# Side-chain changes in a minibinder against a DUF5615 domain-containing protein

The target was a DUF5615 domain-containing protein from Cyanobacteriota.

Target sequence: MLRLLADENFNNQIVRGVLRRKPEVDIVRVQDVDLSETDDRVILEWAAQQGRVLLTHDVETMTRYAYERVQAGLKMPGVFEISRSVPVGLAIEDILLIVEGSFEGEWEGQVQYLPLR

Starting binder sequence: MKEEKRKLMEEALKAAEEYLKKPNISEEVRRFGKLAILALRRVIANMDKYSDERFSKYYKQLEEKLDKFREVIKEDREKKAQ

The two are predicted to dock like this:
């Protein structure tokens, strides 16, 4: 089962909805692991060390730093970009889909946009 | 060997896409089919960049997804035959 890290500003309604539907999902928030207001590159390094895929709404800075890690040959377990315009229910369904259906290392080096097409 | 597997993956992708157009399939079939399609597209698009070891690892994981998809199709058909 995929392990997740929710970016500090990631919509908490989505996180709560995922856990309500499937309490065994391994998801933590940046603020819950004492990384609040921390540089995004440090957050990505922590995610890589923990083997966690990042959930974020940030399509600019976080995406750029994620690709910079890949170009540097560093581990990057994956980033899921979710627009704030995506309905909460659709985001929850797609996160549950990837948590249950993903294999080890499937998202390595990738930034994937939700909802899935 | 790698090119032969590319052809197999392209055929599997086309077949999966056609299967999901069917009107009377379970939500579980749609879910695992969508996952298989996304994995197929990703491996096909990137396989020329993979080392042989990485390709073998991802191809094995892809085969597992395709097997799961086929399994849920079989279960869906059996339920509808009752």
């Amino acid at each position: 089962m995929l392990r997740l890290l929710a970016d500090e500003n990631f919509n908490n309604q989505i996180v709560r909805g995922v856990l309500r539907r499937k309490p065994e999902v391994d998801i933590v928030r940046v603020q819950d692991v004492d990384l609040s207001e921390t540089d995004d590159r440090v957050i990505l390094e922590w995610a890589a060390q923990q083997g966690r895929v990042l959930l974020t709404h940030d399509v600019e800075t976080m995406t750029r730093y994620a690709y910079e890690r890949v170009q540097a040959g560093l581990k990057m377990p994956g980033v899921f970009e979710i627009s704030r315009s995506v309905p909460v229910g659709l985001a929850i369904e797609d996160i549950l889909l990837i948590v249950e259906g993903s294999f080890e290392g499937e998202w390595e080096g990738q930034v994937q946009y939700l909802p899935l097409r | 060997m790698k090119e032969e597997k590319r052809k197999l993956m392209e055929e599997a992708l086309k077949a999966a896409e056609e299967y999901l157009k069917k009107p009377n399939i379970s939500e579980e079939v749609r879910r695992f089919g969508k996952l298989a399609i996304l994995a197929l597209r990703r491996v096909i698009a990137n396989m020329d960049k993979y080392s042989d070891e990485r390709f073998s690892k991802y191809y094995k994981q892809l085969e597992e997804k395709l097997d799961k998809f086929r399994e849920v199709i079989k279960e869906d058909r059996e339920k509808k035959a009752q």

Every structure and effect on binding reported here was computed rather than measured.

(1) With tyrosine in place of Arg31 and glutamate in place of Leu35, both in helix 2, the binder was predicted to outperform the starting design. Arg31 had touched target Leu97 and formed a salt bridge with Glu100. Tyrosine lay against both, reached Leu96, and hydrogen-bonded to Glu100 and the Leu96 backbone. Glu35 exchanged leucine's contact with Leu97 for a hydrogen bond to the target's Gly101 backbone, while binder Lys34 gained a salt bridge to target Asp94. Both changes were carried forward, although neither could be credited alone.

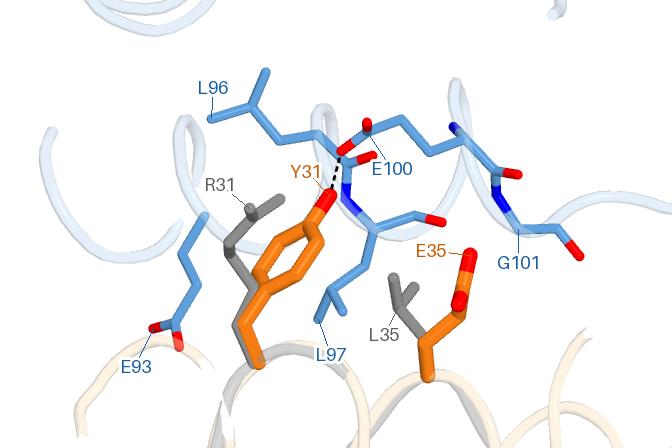
Tyrosine for Arg31 and glutamate for Leu35 near target Leu96, Leu97, Glu100 and Gly101, with old side chains gray, new ones orange and target residues blue. Throughout, dashed lines are the polar contacts of just the one model drawn; only those that persist from model to model count as bonds in the text.

(2) When glutamate in place of Gln61 was assessed, the modelled binder underperformed the best design so far. The glutamine, in helix 3, had rested against target Phe103, whereas the mutant could not be placed reliably. A negative charge may have been unwelcome between that aromatic ring and the target's acidic Glu104.

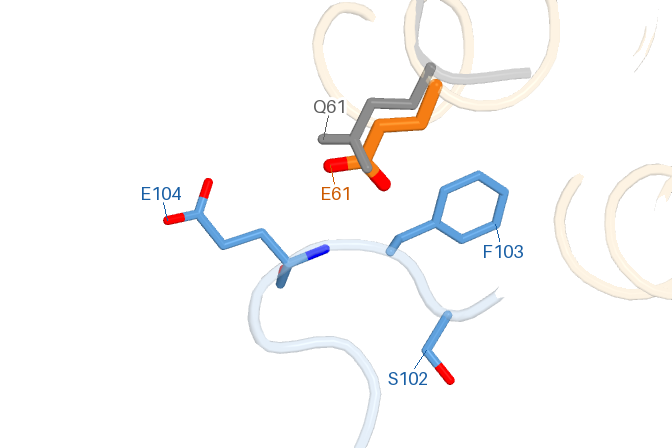
Glutamate for Gln61, with target Ser102, Phe103 and Glu104.

(3) Histidine in place of Glu35, together with valine in place of Tyr58, sharply lowered predicted binding. Glu35 had hydrogen-bonded to target Gly101, while Tyr58 in helix 3 had met target Phe103 and bonded to the Glu104 backbone. No dependable complex emerged. Valine lacks tyrosine's ring and hydroxyl, but either change could have been responsible.

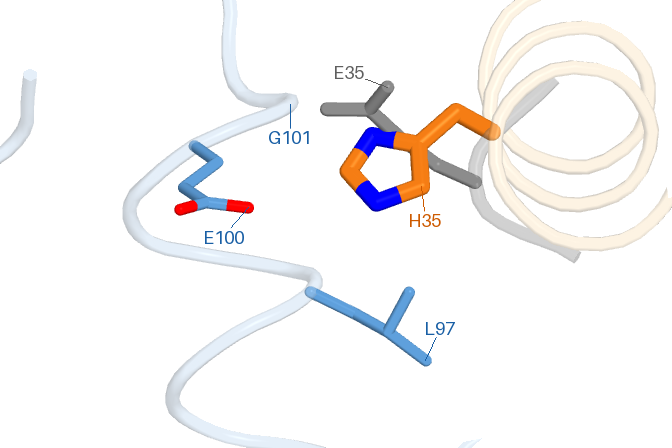
Histidine for Glu35, with target Leu97, Glu100 and Gly101.

(4) Methionine in place of Leu38 left the design a much weaker predicted binder. The leucine, midway along helix 2, had packed against Leu116 and Arg117 at the end of the target chain. The mutant's position was uncertain, which suggested that a flexible, unbranched side chain could not replace leucine's shape, despite also being hydrophobic.

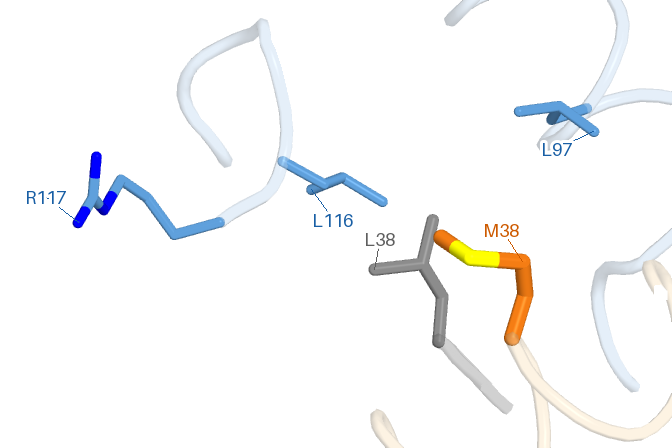
Methionine for Leu38, with target Leu97, Leu116 and Arg117.

(5) Relative to the best design so far, serine in place of Arg54 seemed strongly to disfavor complex formation in the model. This helix 3 arginine had only grazed target Gly105, yet without it no convincing binding arrangement was found. So slight a contact did not explain the result.

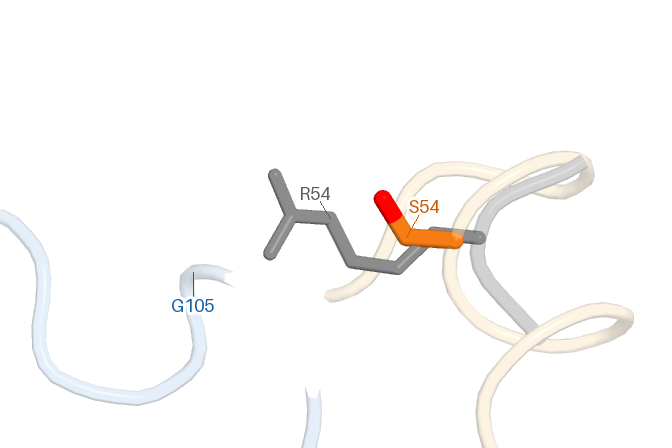
Serine for Arg54, with target Gly105.

(6) With lysine in place of Tyr31, the binder was predicted to fall far short of the best design so far. Tyrosine had covered target Leu96, Leu97 and Glu100 while also forming hydrogen bonds, and the mutant had no well-defined placement. A slender, charged side chain was probably a poor substitute for a broad ring over these leucines.

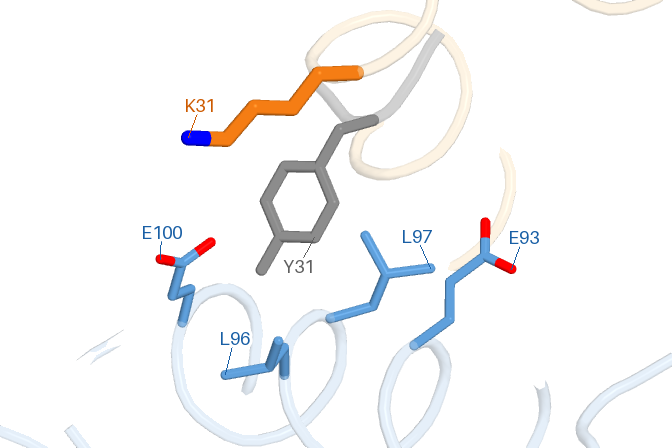
Lysine for Tyr31, with target Glu93, Leu96, Leu97 and Glu100.

(7) Alanine in place of Lys65 was assessed, and the modelled binder performed far below the best design so far. From helix 3, the lysine had lain against target Gly101 and Phe103 and hydrogen-bonded to the Gly101 backbone. The mutant gave no trustworthy complex, plausibly because a methyl group was too short to fill this space.

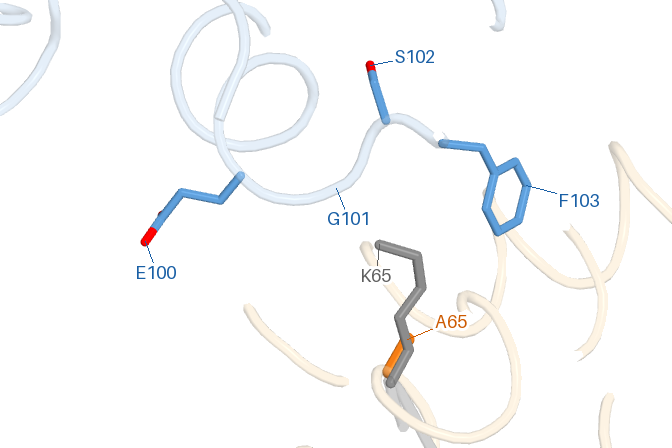
Alanine for Lys65, with target Glu100 through Phe103.

(8) Valine in place of Arg42 sent predicted binding steeply down. This helix 2 arginine had formed a salt bridge with target Glu106, packed against it and Trp107, and hydrogen-bonded to the Gly101 backbone. Valine offers neither the reach nor the charged, hydrogen-bonding tip, which may explain why the mutant lacked a clear binding position.

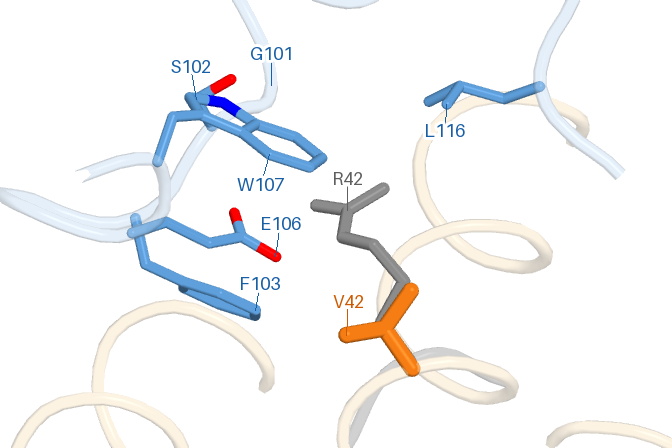
Valine for Arg42, with target Gly101, Glu106 and Trp107.

(9) Introducing isoleucine in place of Tyr31 made the design a weaker predicted binder. Tyrosine's packing and hydrogen bonds gave way to a glancing contact with target Leu97, and binder Ala39 lost its contact with target Phe103. Together with the lysine mutant, this suggested that hydrophobic character alone was insufficient, and that the ring, its hydroxyl or both mattered.

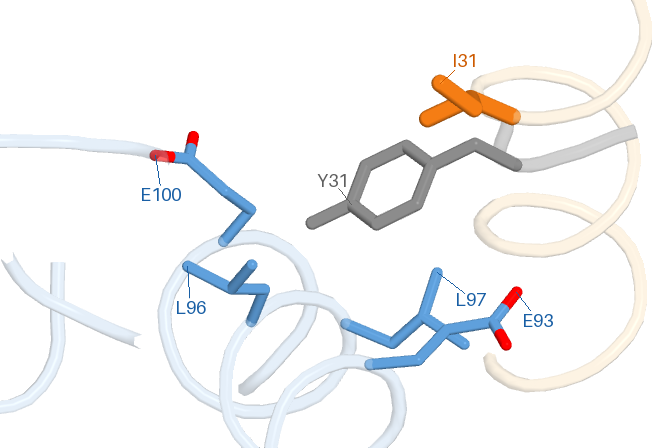
Isoleucine for Tyr31, with target Glu93, Leu96, Leu97 and Glu100.

(10) Compared with the best design so far, lysine in place of Asn46 appeared to favor complex formation in the model. The asparagine, toward the end of helix 2, had made no consistent contact, whereas lysine hydrogen-bonded to target Gln110. Its greater length presumably brought a donor within reach of that strand. The change was carried forward.

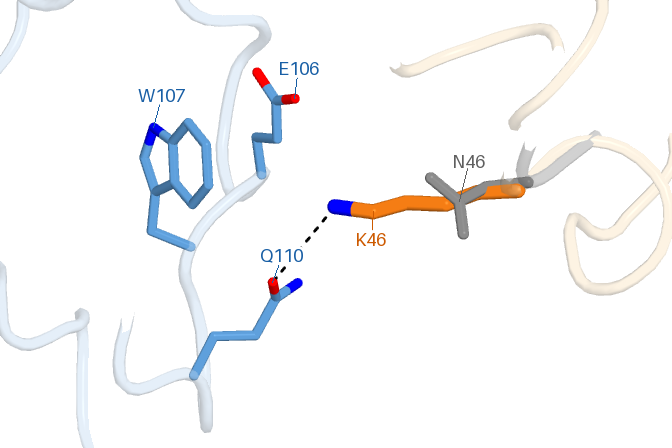
Lysine for Asn46, with target Glu106, Trp107 and Gln110.

(11) With histidine in place of Lys57 and serine in place of Lys65, the binder was predicted to trail the best design so far by a wide margin. Both lysines sat in helix 3, the first pairing with target Glu104 and the second contacting Gly101 and Phe103. The mutant could not be positioned with confidence. Histidine is mostly uncharged and serine is nearly as short as alanine, so both may have contributed.

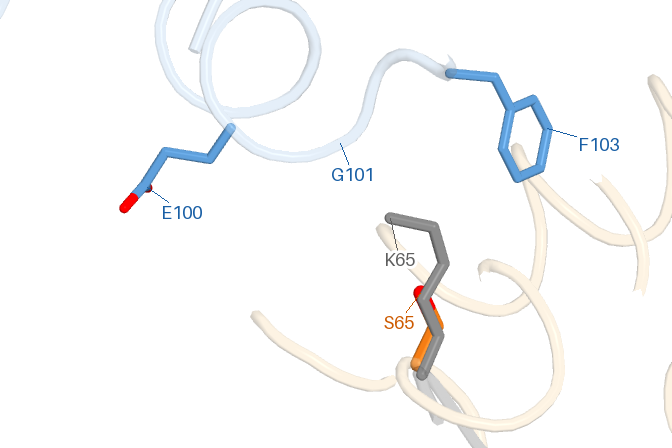
Serine for Lys65, with target Glu100, Gly101 and Phe103.

(12) When isoleucine in place of Gln61 was evaluated, the modelled binder greatly underperformed the best design so far. Glutamine had leaned on target Phe103, but this more hydrophobic replacement yielded no reliable complex. Since glutamate had also fared worse, the site seemed to prefer a neutral amide able to donate a hydrogen bond, as Gln61 had done to the target's Glu104 backbone in the starting design.

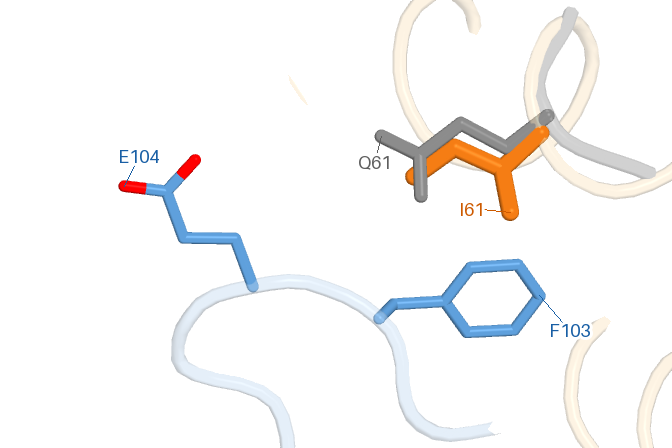
Isoleucine for Gln61, with target Phe103 and Glu104.

(13) Phenylalanine in place of Leu38, combined with glycine in place of Tyr58, greatly reduced computed binding. Leu38 had touched target Leu116, and Tyr58 had engaged target Phe103 and the Glu104 backbone. The new arrangement was unresolved. Phenylalanine may have crowded its site, while glycine removed a ring and may have loosened helix 3, but the effects could not be separated.

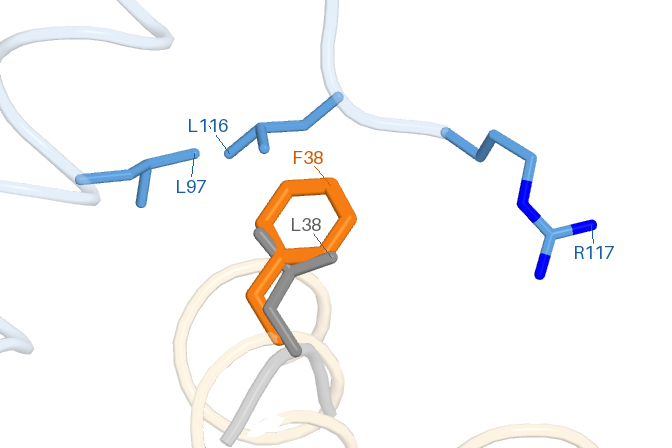
Phenylalanine for Leu38, with target Leu97, Leu116 and Arg117.

(14) Swapping in lysine in place of Arg42 left a far weaker predicted binder. Arginine had linked target Gly101, Glu106 and Trp107, and the mutant found no secure placement despite keeping the positive charge. As valine had also fared poorly, the site probably depended on the flat guanidinium group, which can pack and donate hydrogen bonds in several directions.

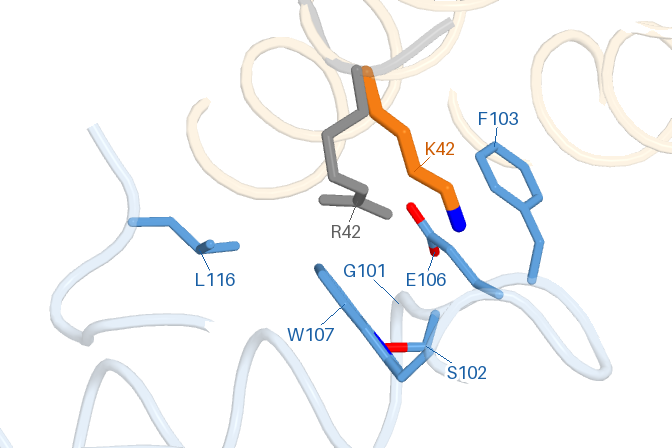
Lysine for Arg42, with target Gly101, Glu106 and Trp107.

(15) Relative to the best design so far, valine in place of Glu35 was predicted to favor complex formation strongly. Glutamate had hydrogen-bonded to the target's Gly101 backbone, whereas valine packed against Leu97 and Glu100. Binder Phe32 gained contact with target Glu100, and binder Lys34 a salt bridge to Glu93. In exchange, binder Tyr31 and Lys46 lost their hydrogen bonds to target Glu100 and Gln110, respectively, and binder Leu38 left Leu116. A compact, nonpolar side chain probably suited Leu97 while removing a like charge from beside Glu100. The change was carried forward.

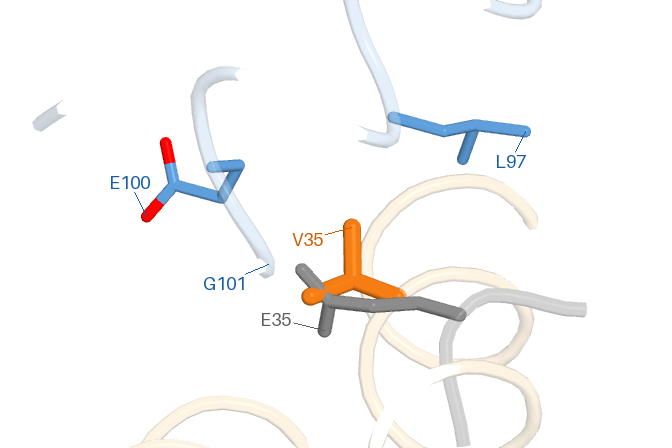
Valine for Glu35, with target Leu97, Glu100 and Gly101.

(16) With histidine in place of Lys46, the binder was predicted to match the best design so far. By this stage the lysine only brushed target Gln110, and histidine made no lasting contact. With the hydrogen bond already gone, there was apparently little to lose. Lys46 was retained.

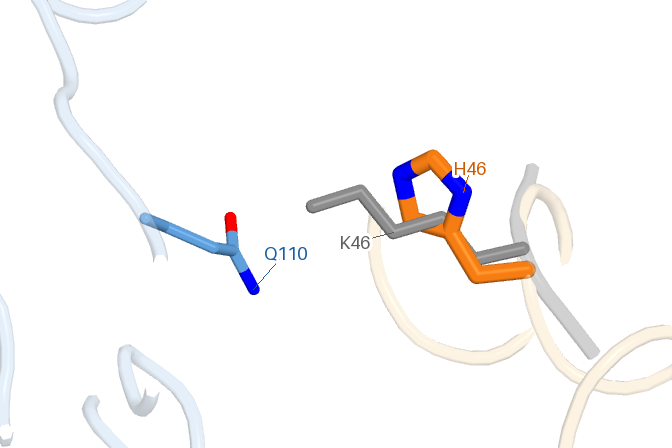
Histidine for Lys46, with target Gln110.

(17) Tyrosine in place of Phe32 was assessed, and the modelled binder performed much like the best design so far. Either ring at this helix 2 position lay against target Glu100, and the added hydroxyl gained no hydrogen bond to the target. Phe32 was kept.

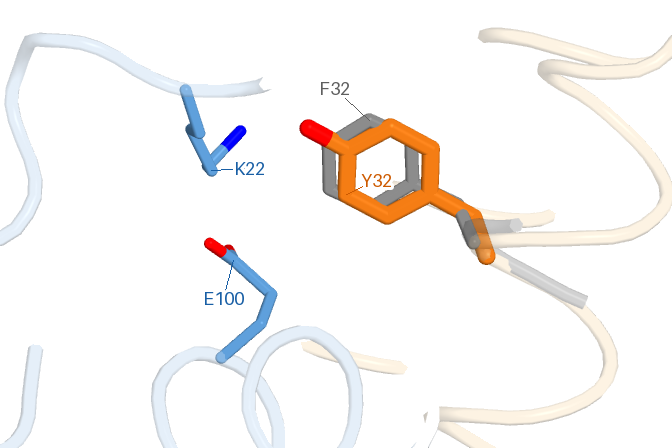
Tyrosine for Phe32, with target Lys22 and Glu100.

(18) Leucine in place of Lys65 left predicted binding essentially flat. Lysine had hydrogen-bonded to the backbone of target Glu100 and Ser102 and packed against Gly101 and Phe103. Leucine kept only the Gly101 contact, but binder Tyr31 regained its bond to Glu100 and binder Leu38 its contact with target Leu116. These gains may have offset the losses. Set beside the alanine mutant, albeit in a different background, this suggested that bulk mattered more than charge. Lys65 was retained.

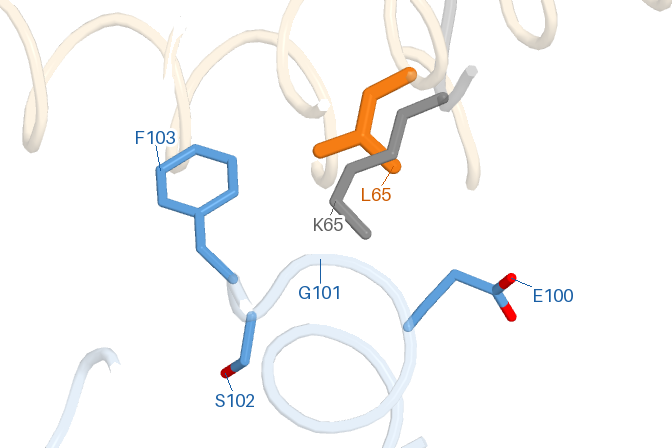
Leucine for Lys65, with target Glu100 through Phe103.

The best design overall was mutant 15, which carried tyrosine in place of Arg31, valine in place of Leu35 and lysine in place of Asn46. It was predicted to bind far better than the starting design, with a confidently modelled interface.

Final binder sequence: MKEEKRKLMEEALKAAEEYLKKPNISEEVRYFGKVAILALRRVIAKMDKYSDERFSKYYKQLEEKLDKFREVIKEDREKKAQ

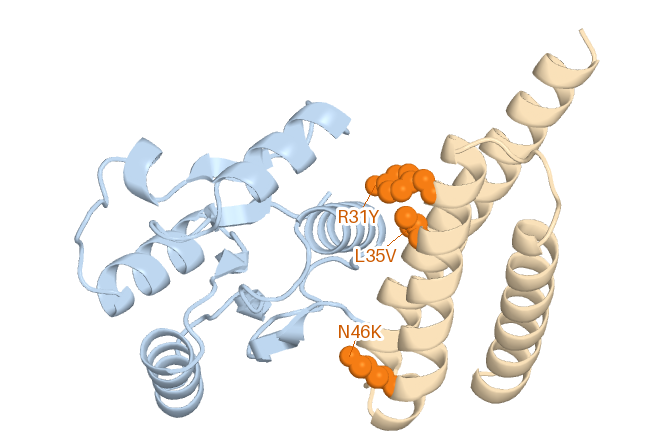
The final complex, with the target pale blue, the binder pale orange and side chains that differ from the start as orange spheres.

Along the target helix bearing Leu96, Leu97 and Glu100, the predictions favored close packing by uncharged binder residues: tyrosine at 31, a compact valine at 35 and leucine at 38. Along the adjoining target loop, they favored arginine at 42 against Glu106 and Trp107, neutral glutamine at 61 beside Phe103, and a sizeable side chain, lysine or leucine, at 65. Binder Lys57 and Tyr58 also engaged this loop, although neither was changed alone, and Arg54 was preferred to serine for reasons the contacts did not reveal. Position 32 accepted either aromatic residue tried, and position 46 tolerated histidine once Val35 was present.

The predictions disfavored acidic residues at binder positions 35 and 61, near the target's own glutamates, as well as short side chains at 42 and 65 and loss of the ring at 31. Even methionine at 38 and lysine at 42 were heavily penalized, suggesting that this target required the shape of these side chains as well as their general chemistry.